# Mutating a minibinder against a GntR family regulator

The target is a GntR family transcriptional regulator from Alphaproteobacteria, possibly represented here by a single domain. Its binding site is a helical surface where lysines and arginines border hydrophobic side chains. All structures and outcomes are computed, so every effect on binding is a prediction rather than a measurement.

Target sequence: MPSPTLSLHDIADFPVVRFRSVAADSGYGPAWCAEMDALIEGGARFVLIYPKAERDETHEDRKVRGAWLKQNKDRLAKVCLGLIVVESDAARRAELEAMLPNLVRAFGTPQVATGSMDEAQVLARRLLAGEALDVV

Starting minibinder sequence: SLTEEELERMAREELERVYEEKFEEAYRRGKRSLSDFSEAELQEVKNEAIERSIYGFPLEMLVRLLPEVLREAAERFWARQ

Structure prediction before any mutation:
Amino acid sequence: MPSPTLSLHDIADFPVVRFRSVAADSGYGPAWCAEMDALIEGGARFVLIYPKAERDETHEDRKVRGAWLKQNKDRLAKVCLGLIVVESDAARRAELEAMLPNLVRAFGTPQVATGSMDEAQVLARRLLAGEALDVV
Amino acid sequence: SLTEEELERMAREELERVYEEKFEEAYRRGKRSLSDFSEAELQEVKNEAIERSIYGFPLEMLVRLLPEVLREAAERFWARQ
């Protein structure tokens, strides 16, 4: 069983895991990596929902998280069924969707964008039920 | 912390590095200019440049920089061959 509480990831609805973008203060990268390790070590399969951040991540945090993702791609792919990104702006969502194939290849997990948290929750449950989602 | 301008400069350098590696590989296979690449080959070079760079830089920034850096890197690389 994963830890009942994490600081950056909301696991109250596990196996639907939501990122708390408001908690991602500068320097959050190492804590993010530790939480991802804990989620993987828990051994149960899960789906991630990440709302679009309103502010840019620092370069240092991006580098730390990027290194972890590169090193742990295969570990994550065994348990993470996918990442759902929430982007409410239709134009920005279309731009993101055009880039998702590159992200899937780099990170090794299915990814999809949606317009709202409510839609993301529905998609997460469908993915957990074994449905394949179109990745743009 | 880095400014947007500094981060962009670093992203350009990383994309250029990846492009130069791919151009060197292509040169060894017989390519002699950017026009020797098919559209599919160019897209794959761009895809790899994003995939290798995304771990350290925002995706939106990389996508914006891709065409400009490709042209600049190609001009420099093929001119010296």

Each round mutates the incumbent, the best binder so far, and is compared with it. Mutated residues always belong to the binder.

## Round 1: Met10 to Tyr

Tyrosine at this first-helix position ranks lower. Met10 packs against target His59, whereas the variant cannot be placed reliably on the target. A rigid ring may fit less easily than flexible methionine. The starting design stays.

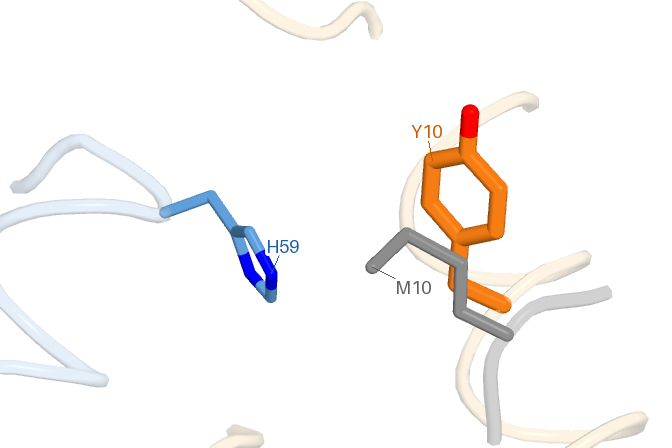
Met10 to Tyr near target His59, with the old side chain gray, the new one orange and target residues blue. Dashes in these pictures mark polar contacts in a single prediction; the text goes by what most predictions agree on, which may be fewer bonds.

## Round 2: Asn47 to Lys, Val63 to Leu

The calculation disfavors this pair, which is dropped. In the second helix, Asn47 hydrogen-bonds to target Asn102 and touches Arg105; in the third, Val63 meets target Met99. The variant's docking is uncertain, but added bulk, or positive charge near that arginine, could be responsible.

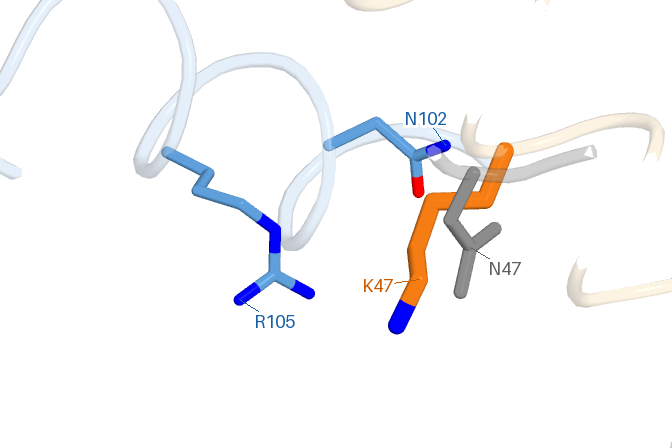
Asn47 to Lys beside target Asn102 and Arg105.

## Round 3: Tyr55 to Asp, Val63 to Ala

Predicted binding is stronger, and both mutations are kept. Tyr55, in the second helix, lies against target Gly66, Leu69, Lys70, Ala106 and Phe107 and hydrogen-bonds to the Ala106 backbone. Aspartate instead forms a salt bridge with target Lys70 and touches Lys63 and Gly66, while Ala63 still reaches target Met99. Binder Glu44 gains a salt bridge to target Arg105, and binder Glu51 a backbone hydrogen bond to target Lys70. Charge pairing may help, though neither mutation is isolated.

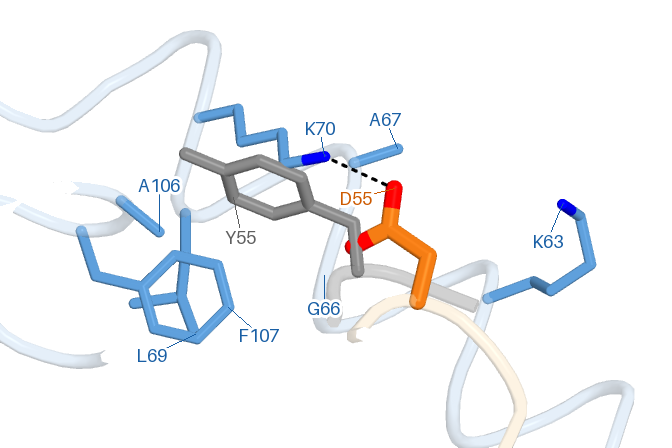
Tyr55 to Asp among target Lys63, Gly66, Lys70 and Phe107.

## Round 4: Ile54 to Met, Gly56 to Leu, Phe57 to Val

These mutations rank far lower and are discarded. They span the second helix's end and the following loop. Originally, Ile54 packs on target Leu103 and Phe107, the Gly56 backbone hydrogen-bonds to target His59, and Phe57 touches that histidine. No dependable complex emerges, possibly because the turn is disturbed.

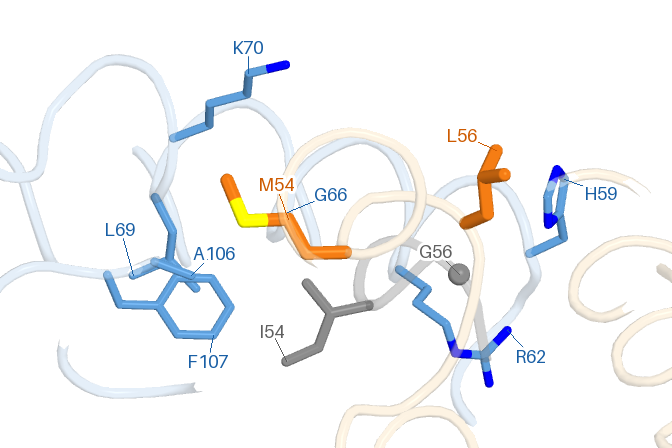
Ile54 to Met and Gly56 to Leu near target His59 and Phe107.

## Round 5: Leu7 to Phe, Glu44 to Asp, Phe57 to Leu

Predicted affinity is much lower, so the incumbent stands. Leu7, in the first helix, and Phe57 both contact target His59, while Glu44, in the second, pairs with target Arg105. Shorter aspartate might not reach, but the variant's placement is too uncertain to tell.

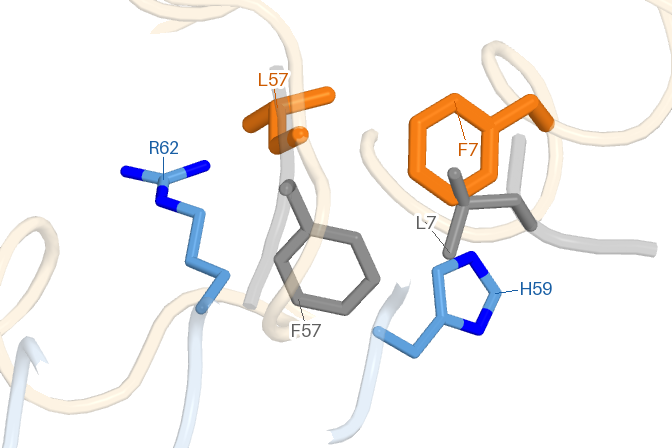
Leu7 to Phe and Phe57 to Leu near target His59 and Arg62.

## Round 6: Phe57 to Asn, Pro58 to Asp

This loop pair is predicted to be deleterious and is set aside. Phe57 and Pro58 rest on target His59 and Arg62, respectively; their replacements yield no trustworthy arrangement. Although aspartate could complement arginine, losing the ring and proline's rigidity may loosen the loop.

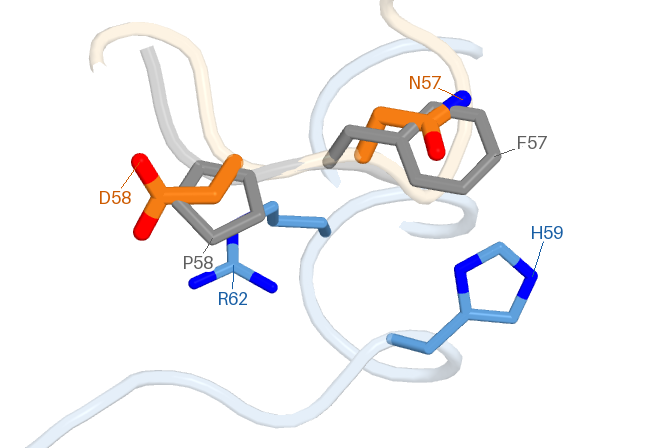
Pro58 to Asp and Phe57 to Asn near target His59 and Arg62, with the variant laid onto the earlier pose.

## Round 7: Asp55 to His, Leu59 to Val

The double mutant ranks lower and is rejected. Histidine removes the charge that pairs with target Lys70, and valine shortens a third-helix side chain packed on target Met99 and Leu103. Either could matter, as the new binding mode is unresolved.

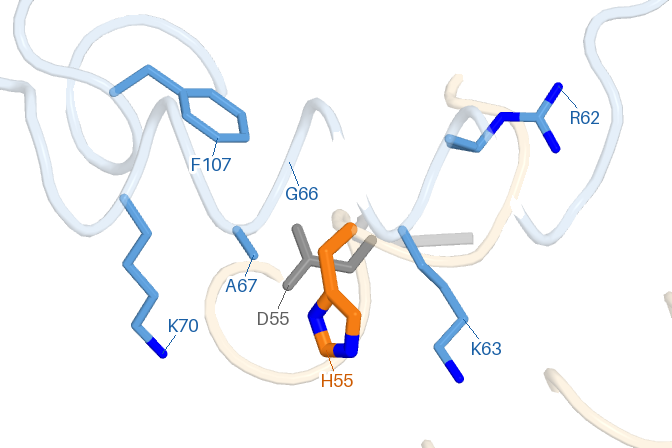
Asp55 to His near target Lys63, Gly66 and Lys70.

## Round 8: Gln43 to Ile, Asn47 to Ala, Leu70 to Arg

The calculation favors this trio, which becomes the incumbent. Ala47 gives up the hydrogen bond to target Asn102 but still touches Arg105. Binder positions 43 and 70, in the second and third helices, lack persistent target contacts before and after. A small residue at 47 may seat the helix better, but the contacts do not explain the gain.

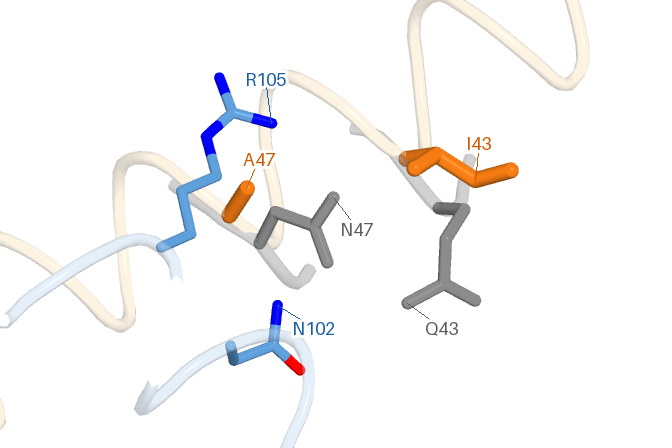
Asn47 to Ala and Gln43 to Ile beside target Asn102 and Arg105.

## Round 9: Lys46 to Gly, Glu60 to His

This pair ranks higher and is carried forward. Position 46, in the second helix, only grazes target Asn102 either way. In the third, histidine trades the salt bridge with target Arg92 for a glancing contact. Binder Ile43 now packs on target Pro101 and Arg105, and binder Glu44 on that arginine, while binder Leu2, Leu7 and Met10 leave target His59. The benefit may come from this repositioning.

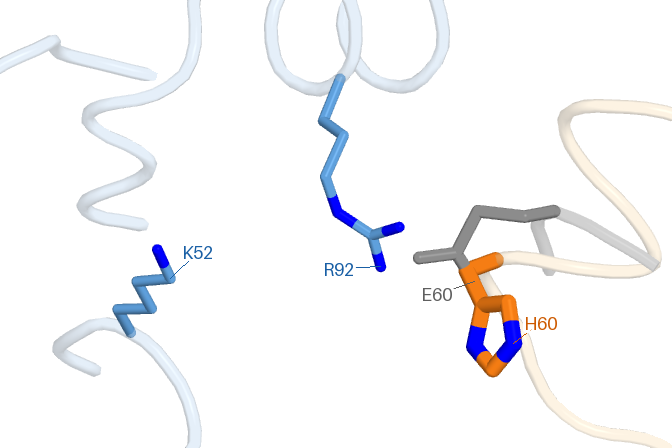
Glu60 to His with target Lys52 and Arg92.

## Round 10: Ala40 to Gly, Gly46 to Ala, Leu59 to Val

Predicted binding is far weaker, and none is kept. Position 40, in the second helix, still makes no lasting contact, and Ala46 packs on target Asn102. Val59 loses target Met99 and scarcely reaches Leu103, and binder Glu51 loses its backbone bond to target Lys70. Poorer hydrophobic packing is a plausible cause.

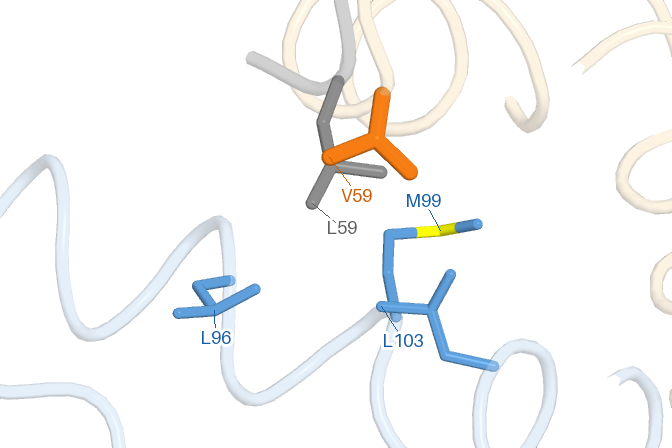
Leu59 to Val facing target Leu96, Met99 and Leu103.

## Round 11: Gly46 to Asn, Asp55 to Leu, Phe57 to Met

The combination is predicted to be neutral, leaving the incumbent in place. Asn46 adds a hydrogen bond to target Asn102, while Leu55 forfeits the salt bridge to target Lys70. Met57, like phenylalanine, only brushes target Arg62. Binder Ile50 shifts from target Met99 toward Ala106 and Phe107, and binder Leu59 from target Leu103 to Leu96. Gains and losses may cancel.

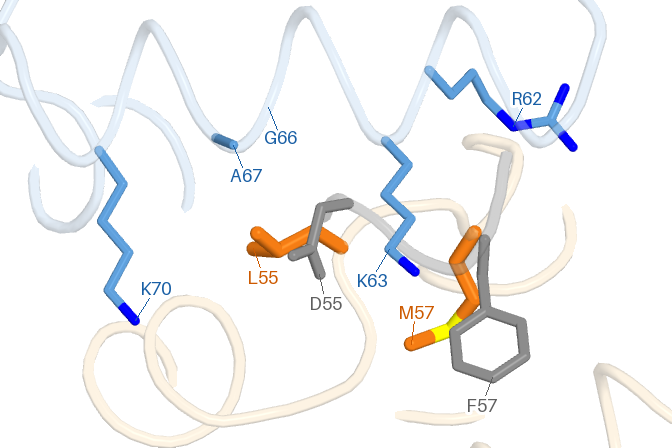
Asp55 to Leu and Phe57 to Met near target Arg62, Lys63 and Lys70.

## Round 12: Ile50 to Gln

Glutamine at this second-helix position is strongly disfavored by the calculation and is dropped. Ile50 packs on target Met99 and Leu103; glutamine keeps the former, loses the latter and hydrogen-bonds to target Asn102. Binder Ile43 and Glu44 lose their packing as the first helix returns to target His59. A polar amide apparently suits this hydrophobic patch poorly.

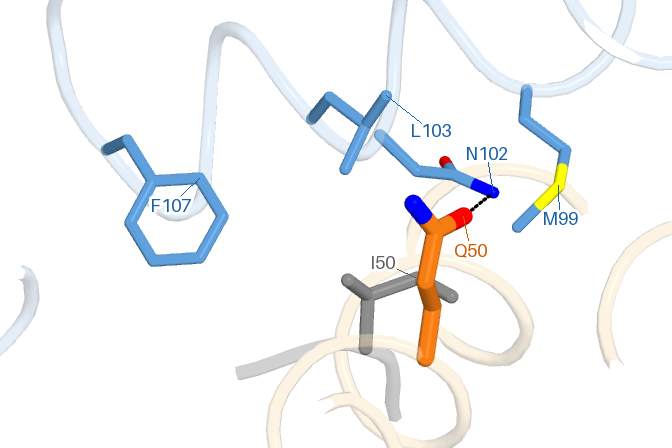
Ile50 to Gln among target Met99, Asn102 and Leu103.

## Round 13: Ile43 to Val, Leu59 to Trp

The pair ranks much lower and is not retained. Val43 preserves packing on target Pro101 and Arg105 and adds a backbone hydrogen bond to Asn102. Trp59 abandons target Met99 and Leu103 for Leu69, Leu83 and Phe107, and binder Ile50 also leaves target Met99. The large ring may force a poorer fit.

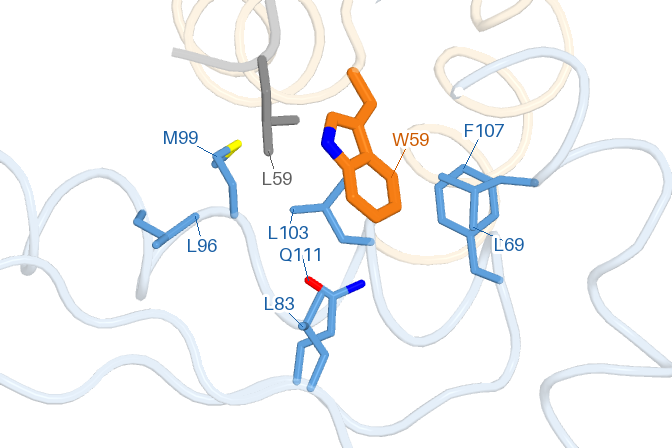
Leu59 to Trp among target Leu69, Leu83, Met99 and Phe107.

## Round 14: Leu66 to Phe

Phenylalanine at this third-helix position is predicted to be beneficial and joins the incumbent. Leucine hardly reaches target Asn102, whereas the ring packs on both Asn102 and Met99. It probably helps by covering more of the hydrophobic patch's edge.

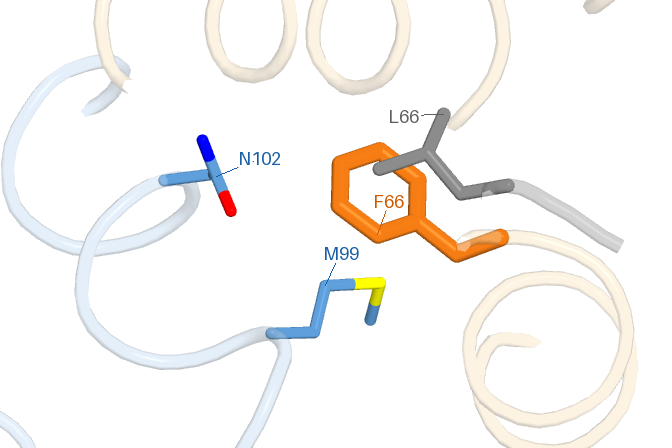
Leu66 to Phe against target Met99 and Asn102.

## Round 15: Ala47 to Leu, Gly56 to Glu

Predicted affinity is far lower, and both are discarded. Ala47 nestles against target Asn102, Arg105 and Ala106, while Gly56 skims target Arg62. The variant has no well-defined docking. Leucine may crowd the interface, or the helix end may need glycine's backbone freedom.

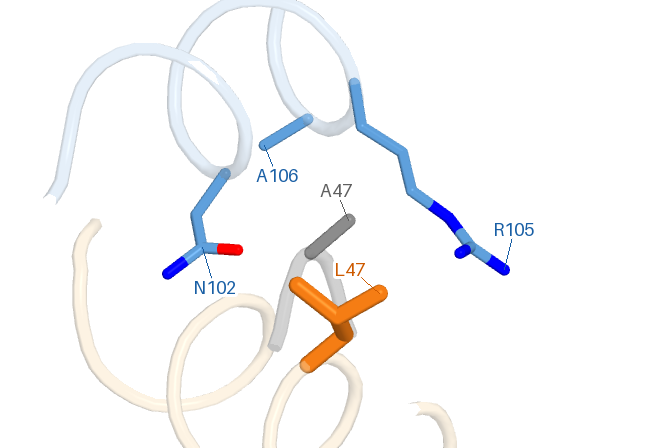
Ala47 to Leu facing target Asn102, Arg105 and Ala106.

## Round 16: Ile43 to Tyr, Ile54 to Ser, Asp55 to Ser

This second-helix set ranks far below the incumbent, which remains. It replaces side chains that pack on target Pro101 and Arg105 (Ile43), cover target Phe107 (Ile54) and pair with target Lys70 (Asp55). Serines supply neither bulk nor charge, but with no reliable complex the loss cannot be apportioned.

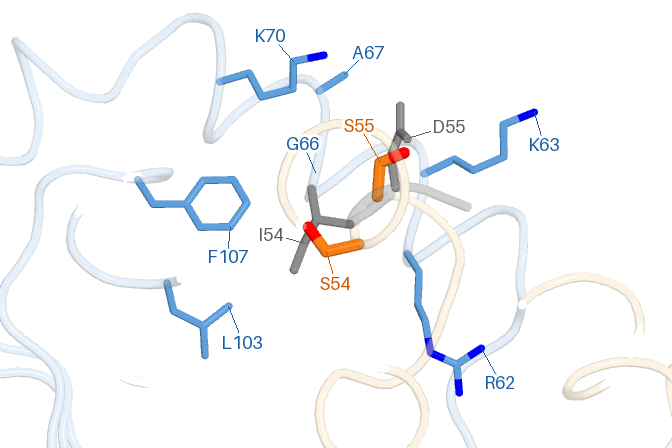
Asp55 to Ser and Ile54 to Ser near target Lys70 and Phe107.

## Round 17: Leu42 to Tyr, Asp55 to Glu, Leu59 to Tyr

The calculation strongly disfavors these mutations, and they are dropped. Position 42, in the second helix, stays marginal to target Asn102. Glu55 retains the salt bridge with target Lys70, and Tyr59 adds target Leu96 to leucine's contacts. However, binder Glu51 loses its hold on target Lys70 and Phe107, and binder His60 leaves target Arg92. The larger side chains may displace their neighbors.

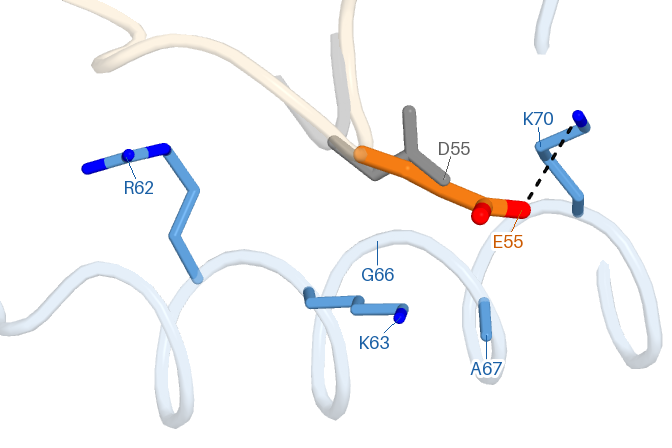
Asp55 to Glu beside target Gly66, Ala67 and Lys70.

## Round 18: Phe57 to Val

With valine in the loop, predicted binding is much weaker, so phenylalanine stays. Both barely meet target Arg62, so direct contact does not explain the loss. Binder Ile50 moves off target Met99 toward Lys70, Ala106 and Phe107, while binder Glu51 and Ile54 lose target Phe107. Position 57 may help hold the helices in place.

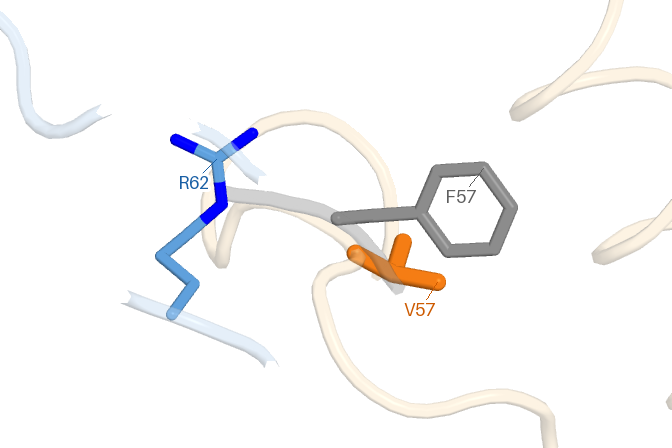
Phe57 to Val near target Arg62.

## The final design

The best design is the incumbent from round 14, which ranks far higher than the start and has a confidently modeled interface. It carries Ile43, Gly46, Ala47, Asp55, His60, Ala63, Phe66 and Arg70.

Final sequence: SLTEEELERMAREELERVYEEKFEEAYRRGKRSLSDFSEAELIEVGAEAIERSIDGFPLHMLARLFPEVRREAAERFWARQ

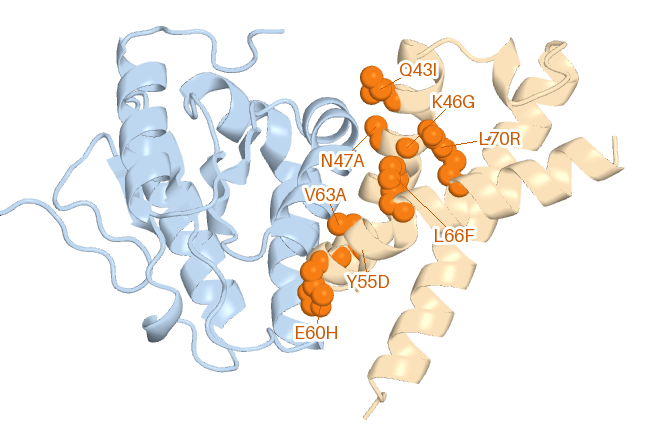
The final complex, with the target pale blue, the binder pale orange and side chains that differ from the start as orange spheres.

## What the target wants

The predictions favor hydrophobic packing on target Met99, Leu103 and Phe107, supplied by binder Ile50, Ile54, Leu59 and Phe66. Of these, only Ile50 and Phe66 are supported by single mutations. Binder Ile43 covers target Pro101 and Arg105, and small alanines at binder positions 47 and 63 suit close approach.

Around this core, the favored design pairs acids with bases: binder Glu44, Glu51 and Asp55 meet target Arg105, Lys73 and Lys70, respectively. An individual salt bridge can be dispensable, as rounds 9 and 11 suggest.

The calculations argue against polar glutamine at binder position 50 and valine at 57. More tentatively, because the mutations come in groups, they favor keeping Gly56 and Pro58, avoiding long side chains at 47, and replacing Leu59 with neither valine nor an aromatic residue.